The target is a peptidase inhibitor family I36 protein from Streptomyces, or possibly one domain of it.

Target sequence: ALVAAALGLVMLQDAPSAEAAQGYERCPIGHACFFSERDGQGEMCGWYDDEEDWQKGIIVCDWGRDSAPRSAVNNGYQGDPLDDVQYYRGAAYEEPLGCLQSNEARNLSPVAVRSLKWLPDC

Starting minibinder sequence: QEPDKVVPFYSPKTGEEVGSLVVTNGRPTVTLTGMDEEDLESILENAPLTDEEKDMVRHIHRRMVELQQ

In silico complex, binder last:
């Protein structure tokens, strides 16, 4: 008699450990944040204002020098008239790559980012 | 859902409402409808706001002023 054992193994979800809880919730209210790994994981850089150069500005994104960001979230202030964020390959807002709407979180194509700017609309 | 906190802002010149801060589920929303730059700090100093909430209002006000230029 053939016994077809259905492997009823529930796929274990990859949950971040408590020490590695580096999801999107790490992004402070009022900031747009970029992450070195997918799904809000890895190292984070965040800005609540425009950043002309990730490598030389008031806030420097150290890991962004050698790694493309892999995810991002726009946690900007509710009521801010500039609540969308456009990010760029070049410094000084050159070569737009994409734009995050208010409350949007998503994974990104792995292209280097050097600046970002808050806009009223994408 | 009912707000946790509602703080209206009033013009010291006219008495009219010029904005508000509303907190729902711990998340603030600021609406500004005509607050003059010179009134901002007086309004914030007399409002029952945390320092963080005051900073949010200042940030949003600055951006609204920039858009008017």

Nothing here was measured in a laboratory: the structures and the effects on binding are all computed predictions.

## Variant 1: positions 63 and 64

We begin with two swaps in the binder's second helix, Arg63 to Pro and Met64 to Ile. Arg63 forms salt bridges with the target's Asp49 and Asp80, hydrogen bonds to the backbone of Tyr48 and Leu82, and rests against Asp80, Pro81, Leu82 and Trp118. Met64 touches the target's Pro81.

The predicted effect is strongly negative, and no reliable complex emerges. Proline may disrupt the helix, though we cannot separate the two swaps. The starting design remains our baseline, the best so far.

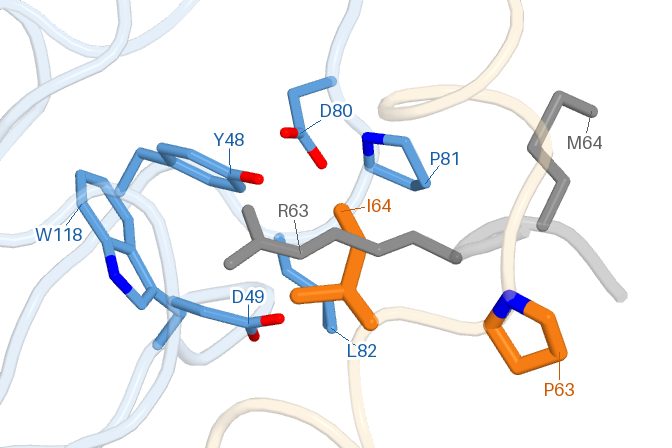
Arg63 to Pro and Met64 to Ile, overlaid on the earlier pose, with old side chains gray, new ones orange, and target residues including Asp49, Asp80 and Pro81 blue. These views use one predicted model apiece and draw its polar contacts as dashes; the text goes by what most predictions agree on, which may be fewer bonds.

## Variant 2: position 56

Earlier in that helix, Met56 lies against the target's Tyr77. We swap Met56 to Gln.

This is expected to hurt, so methionine stays. Glutamine still reaches Tyr77, but its polar amide is probably a poorer partner for the aromatic ring.

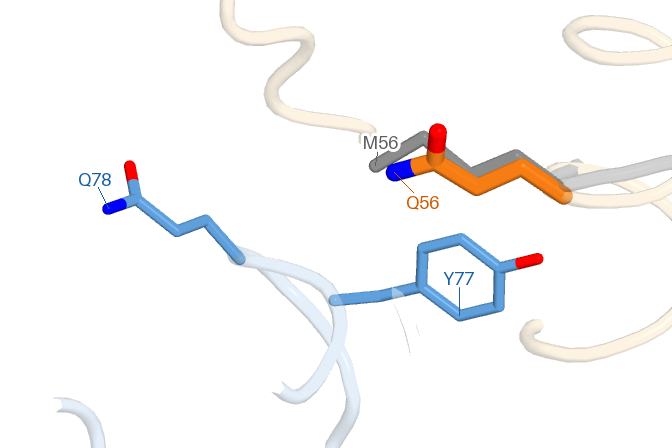
Met56 to Gln, beside the target's Tyr77 and Gln78.

## Variant 3: position 55

Next door, Asp55 to Lys reverses the charge of a binder residue with no lasting target contact.

The modelled interface improves, and Lys55 enters the baseline. Lysine makes no steady contact either, so direct interactions do not explain the gain. Longer-range attraction to this acidic target is one possibility.

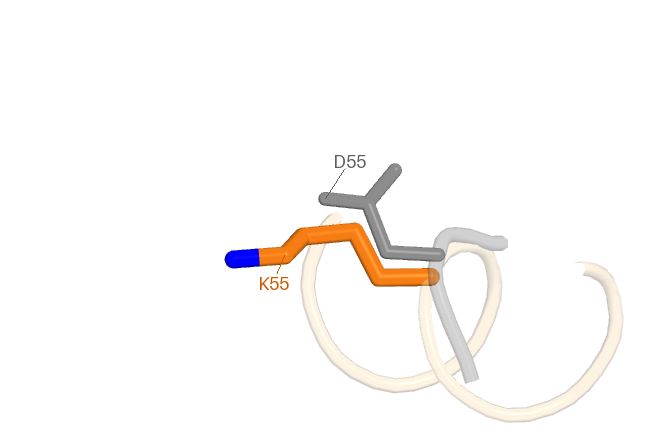
Asp55 to Lys, with no target residue near enough to draw.

## Variant 4: positions 63 and 64

Now we pair Arg63 to Ala with Met64 to Gln. Arginine brings its network around the target's Asp49 and Asp80, while methionine touches Pro81.

The predicted effect is positive, and we carry both swaps forward. Ala63 touches only the target's Pro81 and Leu82, and Gln64 keeps the Pro81 contact. Elsewhere, the binder's Lys55 settles against Tyr48, and its Arg27 loses a hydrogen bond to Asn103. Neither swap can claim the credit alone, but arginine's elaborate network appears dispensable.

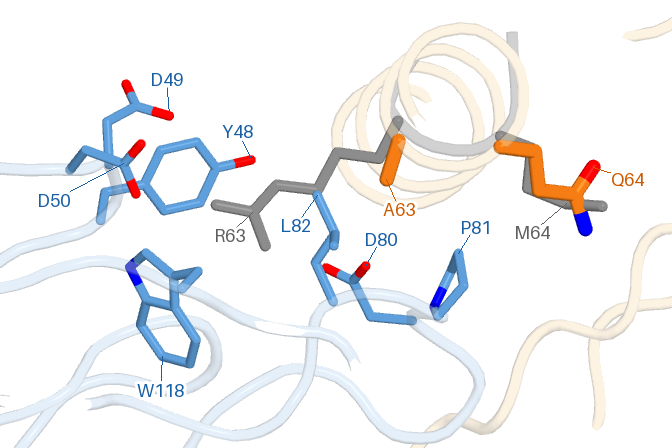
Arg63 to Ala and Met64 to Gln, near the target's Asp49, Asp80, Pro81 and Leu82.

## Variant 5: position 67

Near the end of the helix, Leu67 meets the target's Pro81, Leu82 and Pro120. The swap is Leu67 to Ile.

The modelled interface is about as good as before, and the baseline keeps leucine. Isoleucine retains Pro81 and Leu82 but loses Pro120, while the binder's Arg27 regains its bond to Asn103. Either hydrophobic shape seems acceptable here.

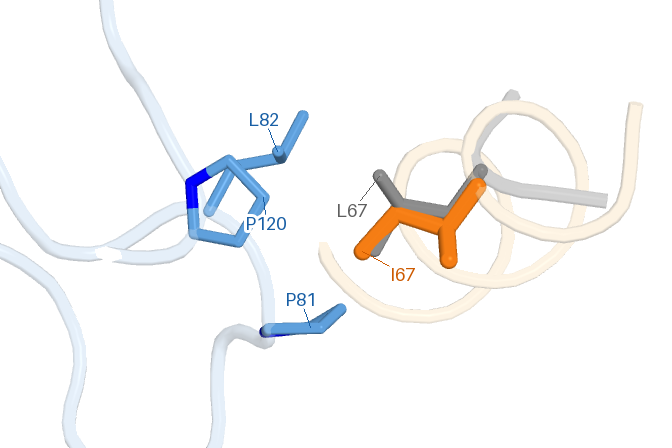
Leu67 to Ile, with the target's Pro81, Leu82 and Pro120.

## Variant 6: positions 28 and 59

Here we combine Pro28 to Ala, in the binder's third strand, with His59 to Tyr, in the second helix. Pro28 grazes the target's Ile29 and Gln78. His59 hydrogen bonds to Tyr48 and Asp80 and nestles against Tyr48 and Tyr77.

The modelled interface deteriorates sharply, with no trustworthy placement of the binder, so we keep neither swap. Tyrosine may be too large, alanine may loosen the strand, or both.

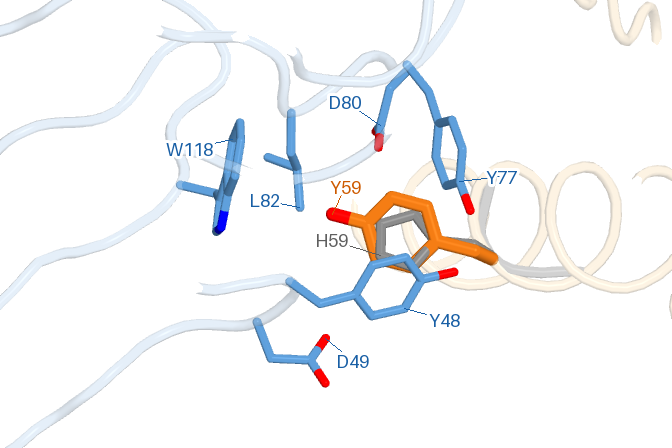
His59 to Tyr, overlaid on the earlier pose among the target's Tyr48, Tyr77 and Asp80.

## Variant 7: position 60

Ile60, in the middle of the binder's interface helix, sits against the target's loop at Gly79 and Asp80. We try Ile60 to Gly.

This is expected to hurt badly, and the baseline stands. No dependable binding arrangement is found. Removing the side chain probably leaves a gap, and glycine also tends to weaken helices.

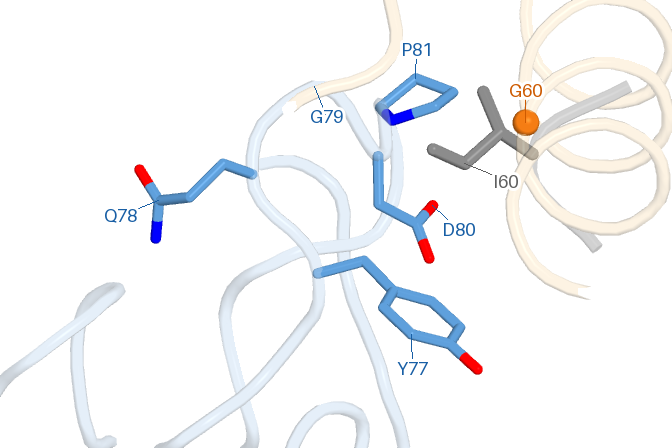
Ile60 to Gly, overlaid on the earlier pose beside target residues Tyr77 through Pro81.

## Variant 8: position 60

Ile60 to Leu changes the same residue, the one facing the target's Gly79 and Asp80.

The predicted effect is strongly negative, again without a credible complex, so isoleucine stays. Leucine is just as large, similarly hydrophobic and comfortable in helices. That suggests the fit depends on shape, particularly isoleucine's branch close to the backbone.

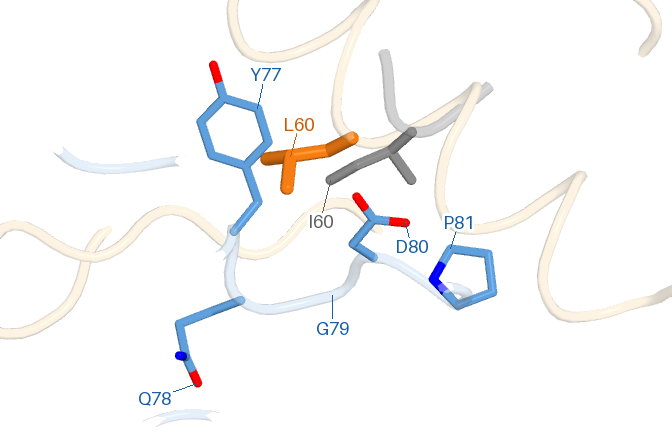
Ile60 to Leu, overlaid on the earlier pose near the target's Tyr77, Gly79 and Asp80.

## Variant 9: position 59

We swap His59 to Gln, replacing the ring that touches the target's Tyr48 and Tyr77 and hydrogen bonds to Tyr48 and Asp80.

The modelled interface deteriorates severely, leaving the binder's placement uncertain, and we retain histidine. Glutamine can also hydrogen bond, so polarity alone seems insufficient. Together with the tyrosine variant, this suggests a need for a compact polar ring.

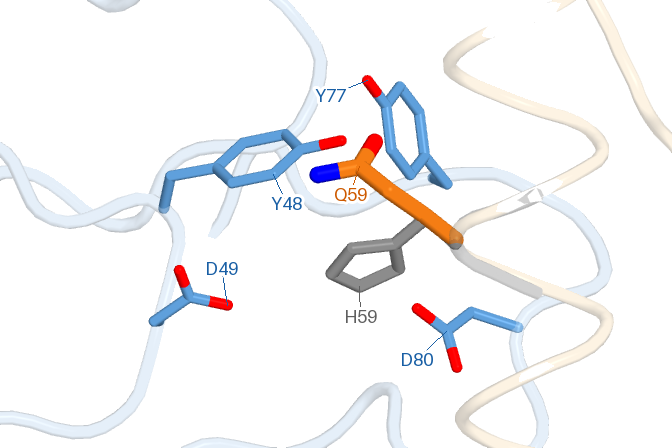
His59 to Gln, overlaid on the earlier pose with the target's Tyr48, Asp49, Tyr77 and Asp80.

## Variant 10: position 63

One helical turn along, the binder's Ala63 touches the target's Pro81 and Leu82. The swap is Ala63 to His.

It is expected to help, and His63 joins the baseline. Histidine keeps both contacts, leans on Asp80 and hydrogen bonds to it, while the binder's His59 gives up its own bond to Asp80. The ring probably fills this spot better than alanine while still offering the aspartate a partner.

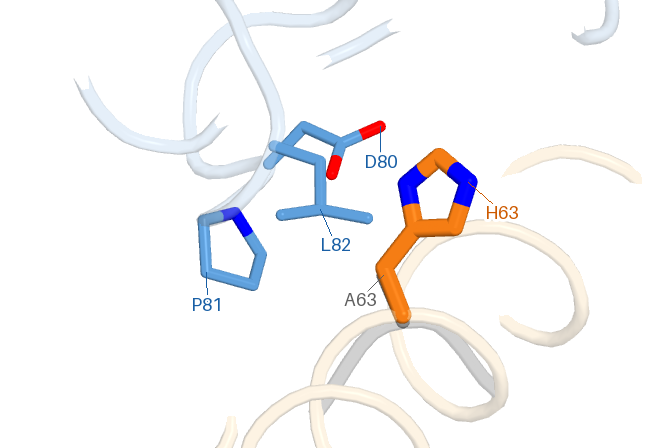
Ala63 to His, against the target's Asp80, Pro81 and Leu82.

## Variant 11: position 66

Glu66, late in the binder's second helix, only brushes the target's Leu82. We try Glu66 to Lys.

The predicted effect is roughly neutral, leaving the baseline unchanged. Lysine forms a salt bridge with the target's Asp50, but the binder's Arg62 loses its bridge to Asp49. The two may simply cancel.

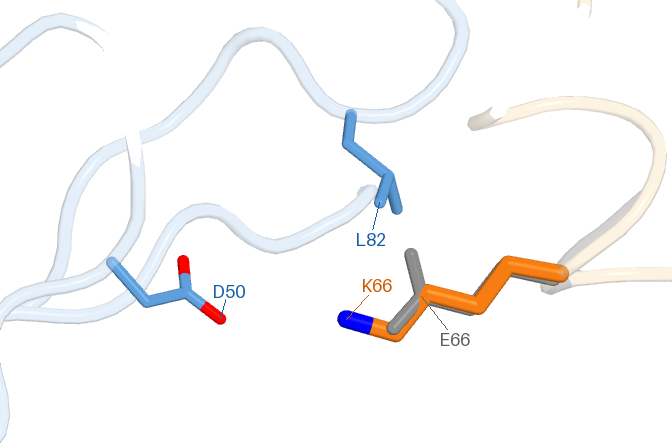
Glu66 to Lys, near the target's Asp50 and Leu82.

## Variant 12: position 28

Back in the binder's third strand, Pro28 to Leu replaces a residue in light contact with the target's Ile29 and Gln78.

The modelled interface deteriorates greatly, so proline stays. Leucine just skims Gln78, and the neighboring Arg27 loses its hydrogen bonds to the target's Asn75 and the backbone of Gly76. Proline's rigidity may hold the strand where that arginine can reach its partners.

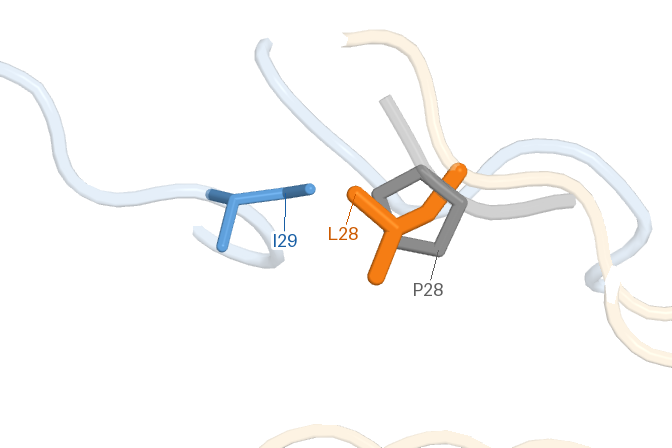
Pro28 to Leu, beside the target's Ile29.

## Variant 13: positions 55 and 56

We combine Lys55 to Glu with Met56 to Leu. These helix residues rest on the target's Tyr48 and Tyr77, respectively.

The pair is expected to hurt considerably and is not carried forward. Glu55 has no lasting contact, while Leu56 still meets Tyr77. The binder's Pro28 gains contact with Tyr77, but Ile60 loses Tyr77 and Gly79, and Val30 loses its backbone hydrogen bond to Gln78. Charge repulsion, leucine's branching or both may shift the binder.

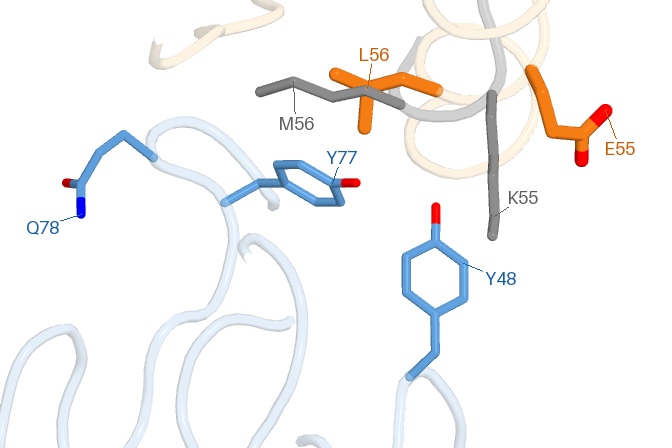
Lys55 to Glu and Met56 to Leu, with the target's Tyr48, Tyr77 and Gln78.

## Variant 14: positions 60 and 62

The next helix swaps are Ile60 to Asp and Arg62 to Asn. In the current baseline, Ile60 contacts the target's Tyr77, Gly79 and Asp80, and Arg62 forms a salt bridge with Asp49.

The predicted effect is heavily negative, with no convincing complex, and the baseline holds. Aspartate would put negative charge beside Asp80, and asparagine cannot form the salt bridge. Either could contribute.

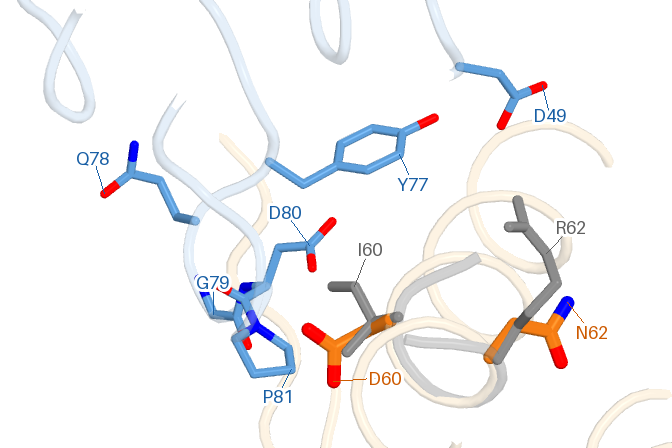
Ile60 to Asp and Arg62 to Asn, overlaid on the earlier pose near the target's Asp49, Tyr77 and Asp80.

## Variant 15: positions 55 and 63

Now come Lys55 to Arg and His63 to Tyr. The binder's lysine lies against Tyr48, while its histidine hydrogen bonds to Asp80 and touches Asp80, Pro81 and Leu82.

Together they are expected to hurt a great deal, and we adopt neither. The binder cannot be placed with any certainty. Tyrosine's broad, rigid ring may crowd the target's loop, although arginine could share the blame.

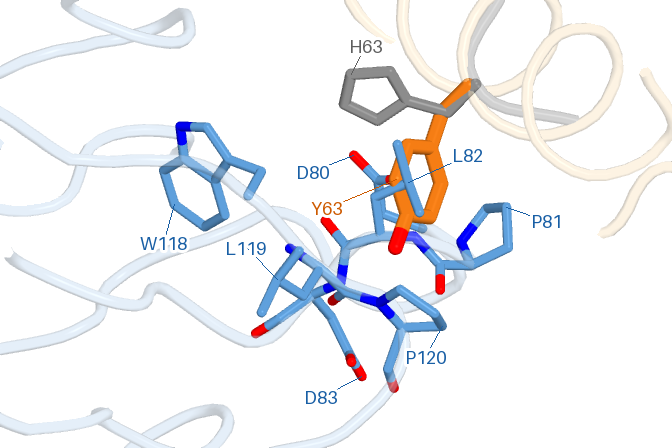
His63 to Tyr, overlaid on the earlier pose near the target's Asp80, Pro81, Leu82 and Trp118.

## Variant 16: position 66

Glu66 to Ser shortens the helix residue that brushes the target's Leu82.

We see essentially no predicted change, and the baseline keeps glutamate. Serine also makes only glancing contact with Leu82. Negative, positive and neutral side chains all fare similarly, which suggests this position contributes little.

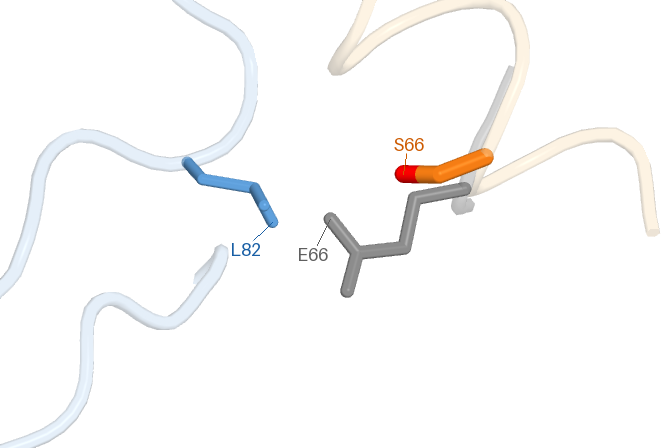
Glu66 to Ser, beside the target's Leu82.

## What this target wants

The best design is variant 10, which carries Asp55 to Lys, Arg63 to His and Met64 to Gln relative to the start. Its interface is modelled with confidence and is predicted to be far better than the original.

Final sequence: QEPDKVVPFYSPKTGEEVGSLVVTNGRPTVTLTGMDEEDLESILENAPLTDEEKKMVRHIHRHQVELQQ

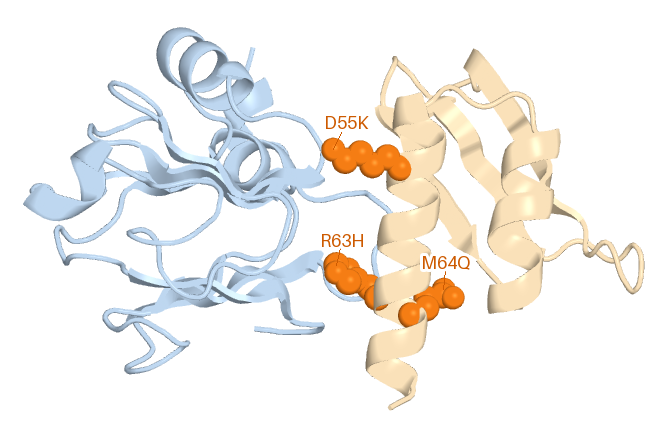
The final complex, with the target pale blue, the binder pale orange and the changed side chains as orange spheres.

The predictions favor a binder that holds the target's loop from Tyr77 to Leu82 with both a strand and a helix. On the binder's strand, Arg27 hydrogen bonds to Asn75 and Gly76, apparently supported by Pro28. Thr29 rests on Gln78, and Val30 pairs with its backbone.

On the binder's helix, they favor methionine at 56 against Tyr77, histidine at 59 against Tyr48 and Tyr77, isoleucine at 60 against Tyr77, Gly79 and Asp80, and histidine at 63 bonding to Asp80. Lysine is preferred to aspartate at 55. Arg62 pairs with Asp49 and Gln64 touches Pro81, though neither was tested alone. Position 66 is tolerant, and 67 accepts leucine or isoleucine.

The predictions argue against replacing Pro28, His59 or Ile60, even conservatively, and against glutamine at 56. Proline or tyrosine at 63 and glutamate at 55 are also suspect, though each appears only alongside another swap. At the center of this interface, a precise fit seems to matter more than extra salt bridges.